# Mutating a minibinder against a Bacteroidota guanylyltransferase

The target is a probable molybdenum cofactor guanylyltransferase from Bacteroidota, possibly one domain of the full protein.

Target sequence: MSGTPVTGVILAGGESRRMGTHKALVLWKNRPLIQWVYDALYPLCKEILIIANTGDFSFLNARVYPDNFPGTGPAAGIETALSRCSTPLALISSCDTPNLSTSLFSHLLDHHGTFEISIAGHDGTDEPLIGVYSRSASQYFHTALMSGNARPPRIIRQTRWQAIPITPELDFYRTDLFLNLNAPEDLNTH

Starting binder: MKKKMTKEEFIKAREKAYKPYKKMREIAEAKGAGNGANLNKEESKKYKKASKAAKEVNKKYKKQQ

The predicted pose of the binder on its target:
Amino acid sequence: MSGTPVTGVILAGGESRRMGTHKALVLWKNRPLIQWVYDALYPLCKEILIIANTGDFSFLNARVYPDNFPGTGPAAGIETALSRCSTPLALISSCDTPNLSTSLFSHLLDHHGTFEISIAGHDGTDEPLIGVYSRSASQYFHTALMSGNARPPRIIRQTRWQAIPITPELDFYRTDLFLNLNAPEDLNTH
Amino acid sequence: MKKKMTKEEFIKAREKAYKPYKKMREIAEAKGAGNGANLNKEESKKYKKASKAAKEVNKKYKKQQ
Repeated sequence: MSGTPVTGVILAGGESRRMGTHKALVLWKNRPLIQWVYDALYPLCKEILIIANTGDFSFLNARVYPDNFPGTGPAAGIETALSRCSTPLALISSCDTPNLSTSLFSHLLDHHGTFEISIAGHDGTDEPLIGVYSRSASQYFHTALMSGNARPPRIIRQTRWQAIPITPELDFYRTDLFLNLNAPEDLNTH
Repeated sequence: MKKKMTKEEFIKAREKAYKPYKKMREIAEAKGAGNGANLNKEESKKYKKASKAAKEVNKKYKKQQ
């Protein structure tokens, strides 16, 4: 099915990486963390962007950009992605959530509707770094970053946005779907 | 003394720090990876310096908010 063309985006900020190794490149189940996310996005996307200030991602078929406004956190990655996006919609993900599936991303696209931003919501938590972003929302992120004062939830709330509930009734649901691997010990429990 | 930047002073300081960062980004992109993964040692050093300068201006303004 060819629906609206979509750009996949992987936010791979390097500010919190381990010594000598970019977090996105750490192996989990014998593959780099970013590879799991890339593979989940790939079937749905015309192209994939990686937003990373450091690291060598040449093993993936993706364009790589640093933050336009470095040192301002995840909102900078989103602003950069939307500024570089060649499609009406960007499908954005963090790099350290390897259990996200193509079915989850497809579900977000299917329920996006006419909103500017639709992010995943689960267990009382909204996931700003996992969602569908209209390219036109870039102006909200750019304006906020020019002011020096923005966090993604605060910026998102200025848009026509929704949280799409991800609940156990969905056929792709699993309890560790949103597993986030922030530390080396997390790599051993899954 | 005062050290609190006005918004106008912040914009000017960022523009000054951003010029070398923007230049290095363009060079890096032309070499296939906008984050500088394909730059030689000398180029990488200049890129890191420019990125650090841009970060420092953003940090100072954010901190005073």

The target site consists largely of loops, including Asn53 to Phe57 and Pro66 to Thr72, with strand residues Val64 and Tyr65 and helical residues Arg84 and Leu145 to Ser147. The 65-residue binder meets it with two helices and their connecting loop.

All structures and binding outcomes here are computed, not measured. Each candidate is made from, and compared with, the working design, meaning the best so far.

## R14K + K55Y

True or false: this candidate is predicted to bind less tightly than the starting design.

Prediction: True, it binds less tightly.

In the binder's first helix, Lys14 keeps arginine's hydrogen bond to the target's Leu145 backbone and its contact with Met146. In the second, Tyr55 rests against target Gly71, giving up lysine's salt bridge to Glu15 and contact with Pro70. Those losses may matter, but neither mutation is tested alone.

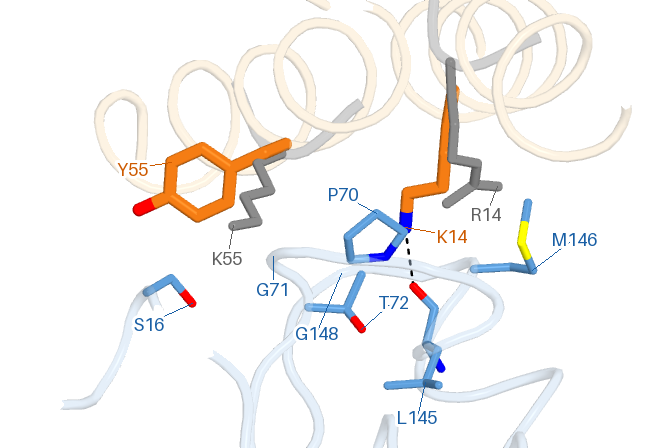
R14K + K55Y near target Pro70, Gly71, Leu145 and Met146, with old side chains gray, new ones orange and target residues blue. The close-ups each come from a single predicted structure, whose polar contacts are dashed; some don't hold up in repeat predictions, and the text doesn't count them.

## N35G + K55Y

What's the verdict on N35G + K55Y?

Prediction: Unfavourable, with far weaker binding.

The candidate cannot be placed reliably on the target. Asn35, in the binder's loop, normally hydrogen-bonds to the backbone of target Thr54 and Gly55 and lies against Asn53 and Val64. Glycine removes that side chain and adds flexibility, plausibly explaining why this pairing with K55Y fares worse than the previous one.

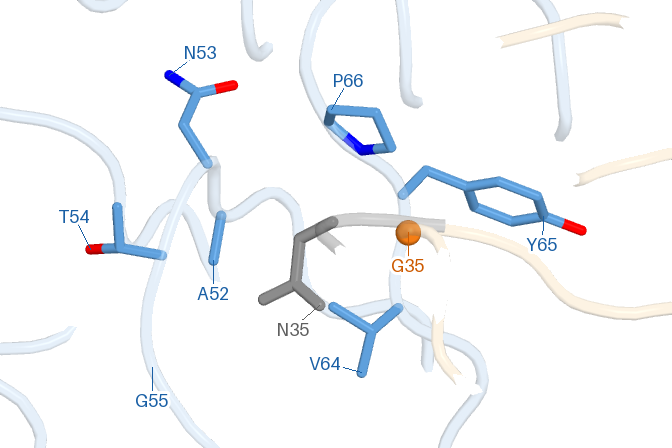
N35G beside target Asn53, Thr54, Gly55 and Val64.

## Y21D + E29L

Does predicted binding survive Y21D + E29L intact?

Prediction: No, it weakens greatly.

In the working design's first helix, Tyr21 hydrogen-bonds to the target's Asp67 backbone and leans on Pro70, while Glu29 touches target Tyr65 and pairs with Arg84. Aspartate lacks the ring and reach, and leucine lacks the charge. Either loss could explain why no dependable complex emerges.

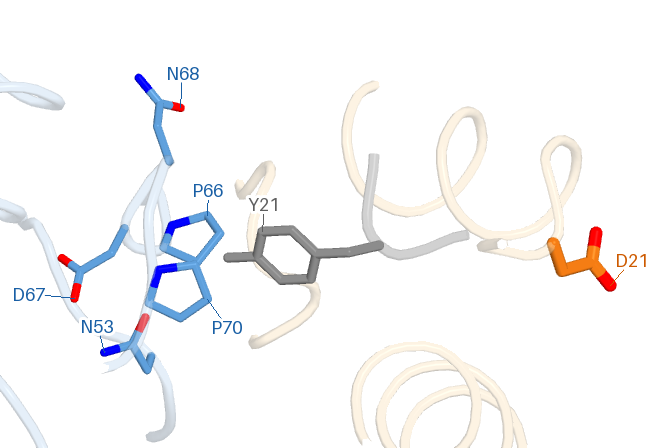
Y21D, overlaid on the earlier design's pose, near target Asp67 and Pro70.

## R25K + N35H

Weaker or stronger: the modelled binding with R25K + N35H?

Prediction: Much weaker.

Arg25, on the binder's first helix, lies against target Pro66 and hydrogen-bonds to Asn68. Lysine keeps the charge but changes the bonding geometry, while histidine replaces the compact amide of binder Asn35 with a ring. The resulting placement is uncertain, so the specific contacts lost are unknown.

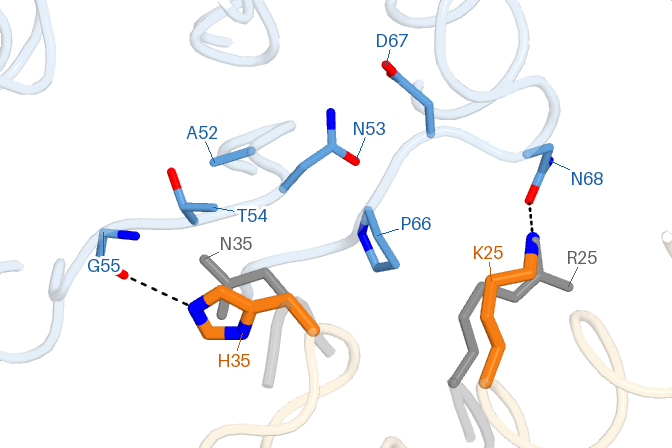
R25K + N35H with target Thr54, Gly55, Pro66 and Asn68.

## R14F + K55S

True or false: this candidate is expected to bind less tightly than the working design.

Prediction: False; it binds more tightly, and both mutations are carried forward.

Binder Phe14 leaves target Leu145 and Met146 for Phe69, an aromatic partner. Binder Ser55 still touches target Pro70 but loses the Glu15 salt bridge, which therefore looks dispensable. Elsewhere, binder Lys7 gains a hydrogen bond to target Ser147, and binder Phe10 and Lys59 settle against target Met146 and Gly71, respectively. Better hydrophobic packing is a plausible cause, though neither mutation can take sole credit.

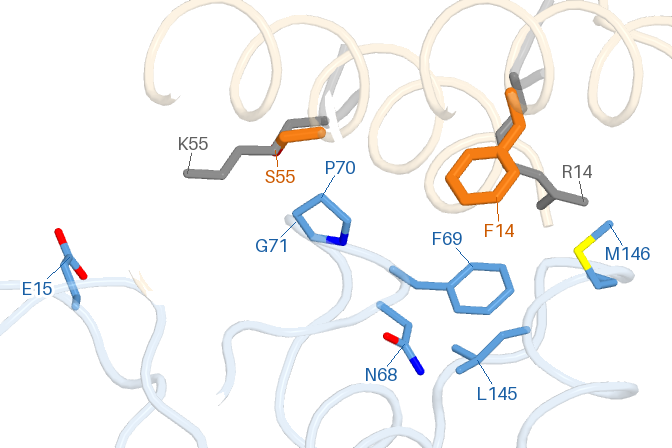
R14F + K55S among target Glu15, Phe69, Pro70 and Met146.

## R25W + S55D

What's the verdict on R25W + S55D?

Prediction: Unfavourable, with a large drop in binding.

No trustworthy arrangement is found. Tryptophan may be too bulky where binder Arg25 meets target Pro66 and Asn68. Aspartate, replacing the serine beside target Pro70, may be repelled by Glu15.

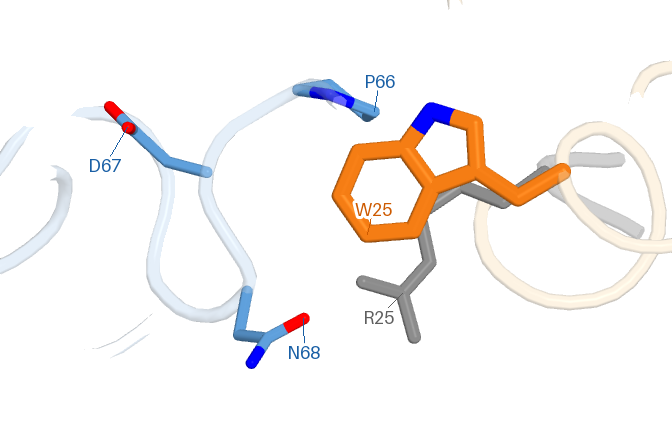
R25W, superimposed on the earlier design's pose, beside target Pro66, Asp67 and Asn68.

## K7Y + K59H

Does computed binding survive K7Y + K59H intact?

Prediction: No, it falls sharply.

Both binder lysines have newly acquired contacts, Lys7 with target Ser147 and Lys59, on the second helix, with Gly71. Stiffer rings may fail to reproduce them, and positive charge is lost too, but the complex is too uncertain to settle the cause.

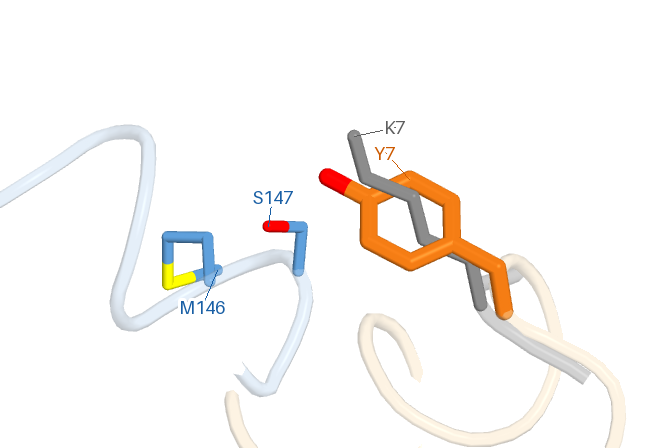
K7Y next to target Met146 and Ser147.

## E29P + A54I

Weaker or stronger: the predicted binding with E29P + A54I?

Prediction: Far weaker.

Proline cannot form binder Glu29's salt bridge to target Arg84, and it tends to disrupt helices. On the second helix, isoleucine may crowd target Pro70, where the small Ala54 fits. Either could leave the binder without a clear position, as happens here.

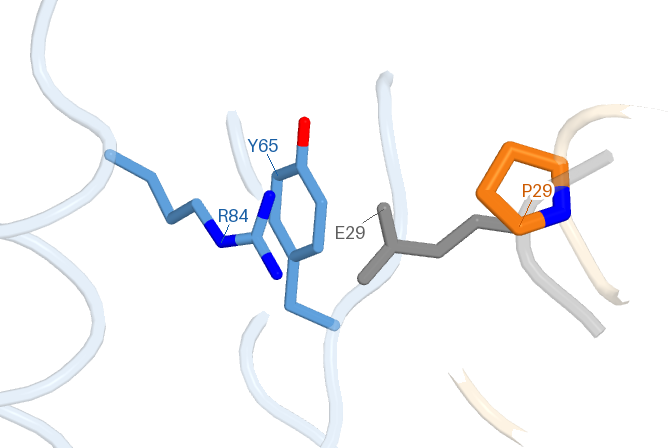
E29P, laid onto the earlier design's pose, near target Tyr65 and Arg84.

## I11L + S51Y

True or false: this candidate is predicted to hold the target less tightly than the working design does.

Prediction: False; it holds more tightly, and both mutations join the working design.

On the binder's first helix, Leu11 contacts target Met146 just as isoleucine does. On the second, Ser51 only grazes target Pro70, whereas Tyr51 packs against Pro70 and Asn53 and hydrogen-bonds to the latter. A ring with a polar tip suits this mixed surface, although its contribution is not separated from that of Leu11.

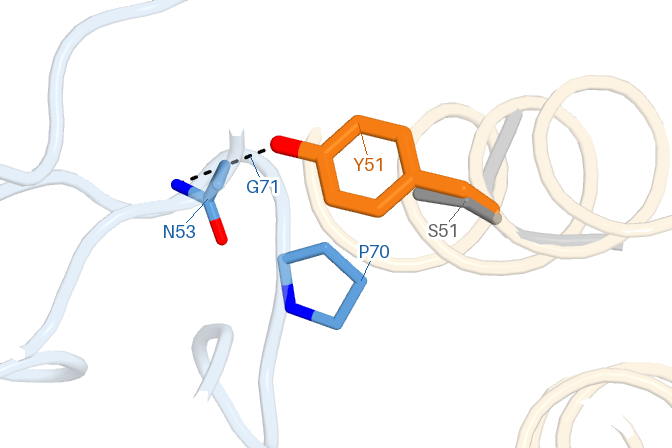
S51Y with target Asn53, Pro70 and Gly71.

## Y18L + N35Q

What's the verdict on Y18L + N35Q?

Prediction: Unfavourable, with much weaker binding.

Tyr18, on the binder's first helix, merely brushes target Asn68, though it may support the binder's fold. Glutamine keeps binder Asn35's amide, but its extra carbon may misalign the hydrogen bonds to target Thr54 and Gly55. There is no reliable docked structure to confirm either idea.

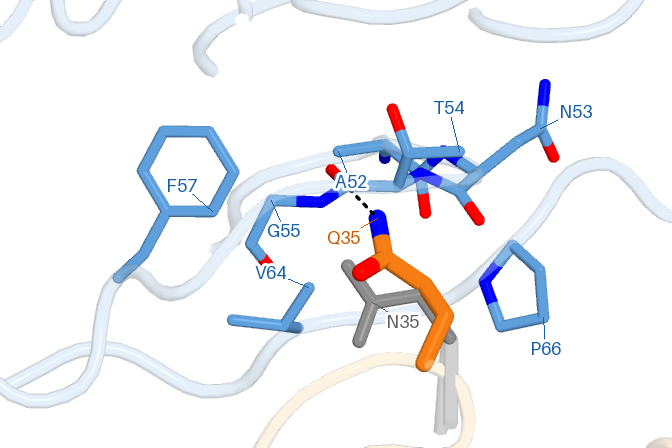
N35Q among target Asn53, Thr54, Gly55 and Val64.

## E29F + N35H

Does modelled binding survive E29F + N35H intact?

Prediction: No, it weakens severely.

Phenylalanine at binder position 29 might still touch target Tyr65 but cannot form a salt bridge with Arg84. Histidine again replaces the asparagine that bonds to the target backbone. The binding mode becomes unclear, perhaps because both polar anchors are disturbed.

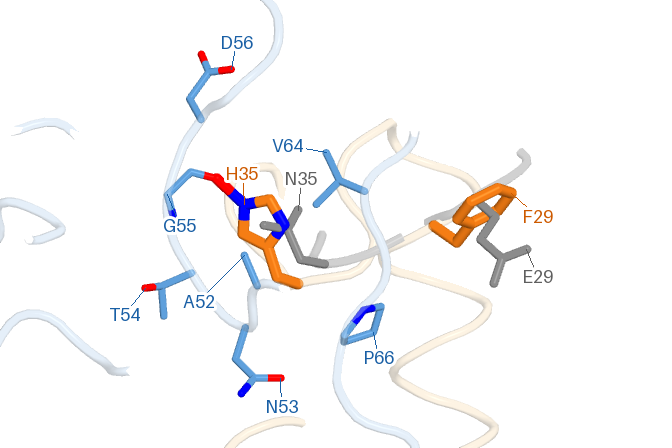
E29F + N35H with target Asn53, Thr54, Gly55, Val64 and Pro66.

## F14L + S55N

Weaker or stronger: the expected binding with F14L + S55N?

Prediction: Weaker.

Binder Leu14 keeps the contact with target Phe69 and adds Met146. Binder Asn55 stays against target Pro70 and adds a hydrogen bond to the Gly71 backbone. These gains do not explain the decline. The missing aromatic ring may contribute, as may the loss of binder Lys7's hydrogen bond to target Ser147.

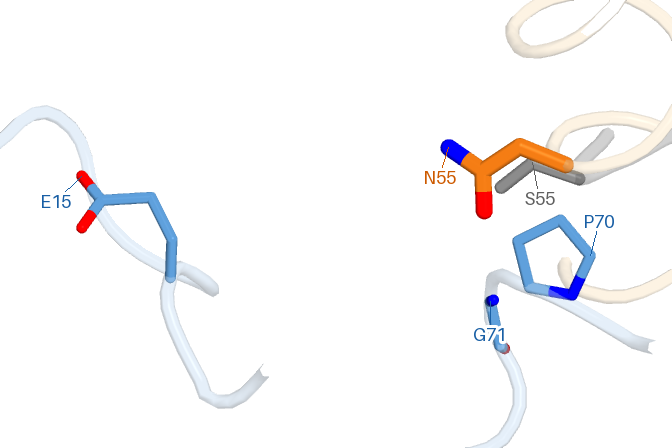
S55N near target Glu15, Pro70 and Gly71.

## Y21F + N35F

True or false: this candidate is computed to bind less tightly than the working design.

Prediction: True, and by a wide margin.

Phenylalanine lacks both the hydroxyl of binder Tyr21 and the amide of Asn35, so it offers no side-chain hydrogen bond to the target backbone at Asp67, Thr54 or Gly55. The binder finds no convincing seat, suggesting that nonpolar bulk is a poor substitute in at least one position.

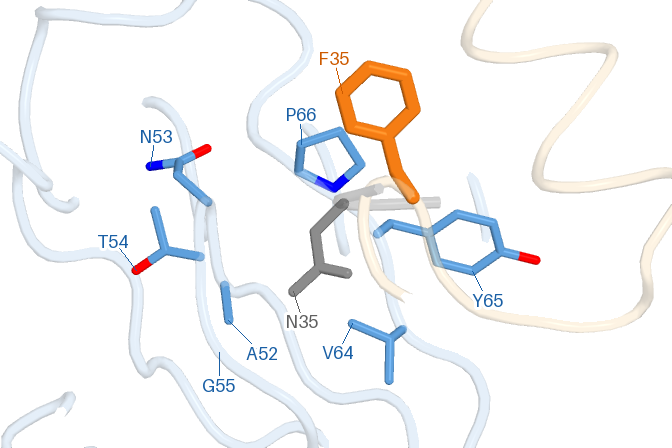
N35F, overlaid on the earlier design's pose, beside target Asn53, Thr54, Gly55 and Val64.

## F10Y + E29Q + S55D + K62M

What's the verdict on these mutations together?

Prediction: Unfavourable, with far weaker binding.

Binder Tyr10 adds a hydroxyl where phenylalanine meets target Met146, Gln29 removes the charge paired with target Arg84, and Asp55 again puts an acid at the position facing target Pro70. Met62 neutralises a second-helix lysine that lies against target Thr72 and Ala150. With the placement in doubt, no single mutation can be blamed.

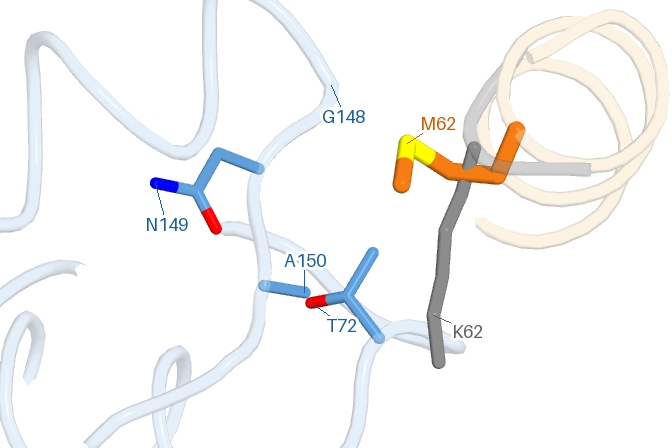
K62M, superimposed on the earlier design's pose, near target Thr72, Gly148 and Ala150.

## R25I + A33S + K52D + K62R

Does predicted binding survive these mutations intact?

Prediction: Yes, and it improves, so all are kept.

Binder Ile25 retains the contact with target Pro66 and gives up the Asn68 hydrogen bond, but it also removes a positive charge close to target Arg84. Relief of that repulsion may help, though it is not isolated. Binder Ser33, in the loop, skims target Val64 as alanine does, position 52 on the second helix still makes no lasting contact, and Arg62 keeps lysine's packing against target Thr72 and Ala150.

Elsewhere, binder Tyr21 now touches target Pro66, while binder Glu29 and Asn35 gain hydrogen bonds to target Tyr65 and the Ala52 backbone, respectively. Binder Tyr61 loses touch with target Ser147, as does binder Gln65 with target Gly148.

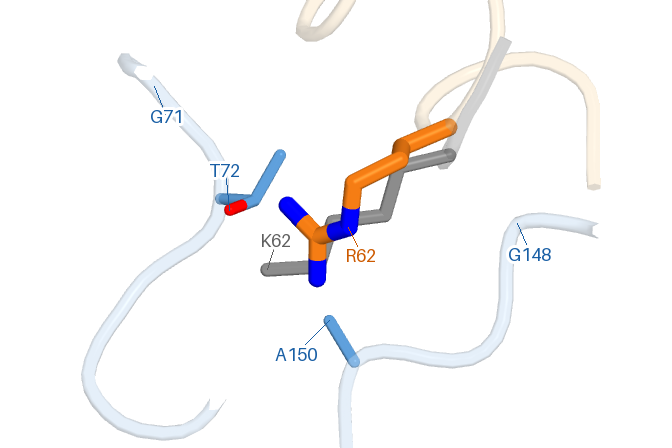
K62R beside target Thr72, Gly148 and Ala150.

## What this target wants from a binder

The best design overall carries I11L + R14F + R25I + A33S + S51Y + K52D + K55S + K62R. It is predicted to bind far better than the start, with a confidently modelled interface.

Final sequence: MKKKMTKEEFLKAFEKAYKPYKKMIEIAEAKGSGNGANLNKEESKKYKKAYDAASEVNKKYRKQQ

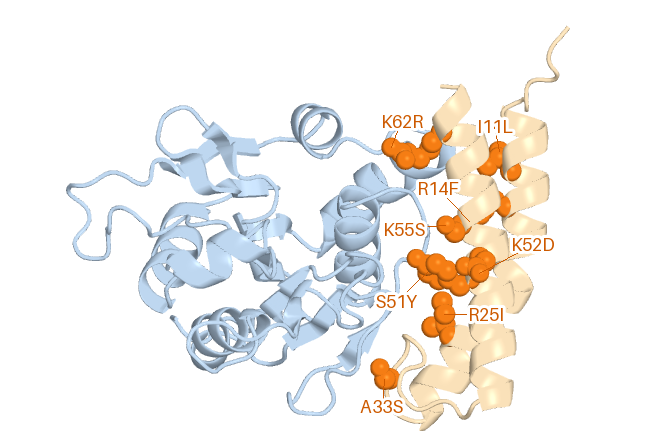
The final complex, with the target pale blue, the binder pale orange and side chains that differ from the start as orange spheres.

The predictions favour keeping the binder's polar anchors: Asn35 against the target backbone at Ala52, Thr54 and Gly55, Tyr21 at the Asp67 backbone, and acidic Glu29 at target Tyr65 and Arg84. Binder Gly34 and Asn58 also hydrogen-bond to the target backbone but are never varied.

Around these, they favour hydrophobic Phe10 and Leu11 on target Met146, aromatic Phe14 on target Phe69, uncharged Ile25 on target Pro66, and Tyr51 across target Asn53 and Pro70. Small binder residues at 54 and 55 suit the same proline, while long, basic ones at 7, 59 and 62 complete the interface.

Every candidate that replaces binder Tyr21, Glu29 or Asn35 is predicted to bind far worse, even with conservative substitutions. The predictions also discourage tryptophan at 25, aspartate or tyrosine at 55, and rings at both 7 and 59. Because the mutations always come in groups, each of these preferences remains an inference.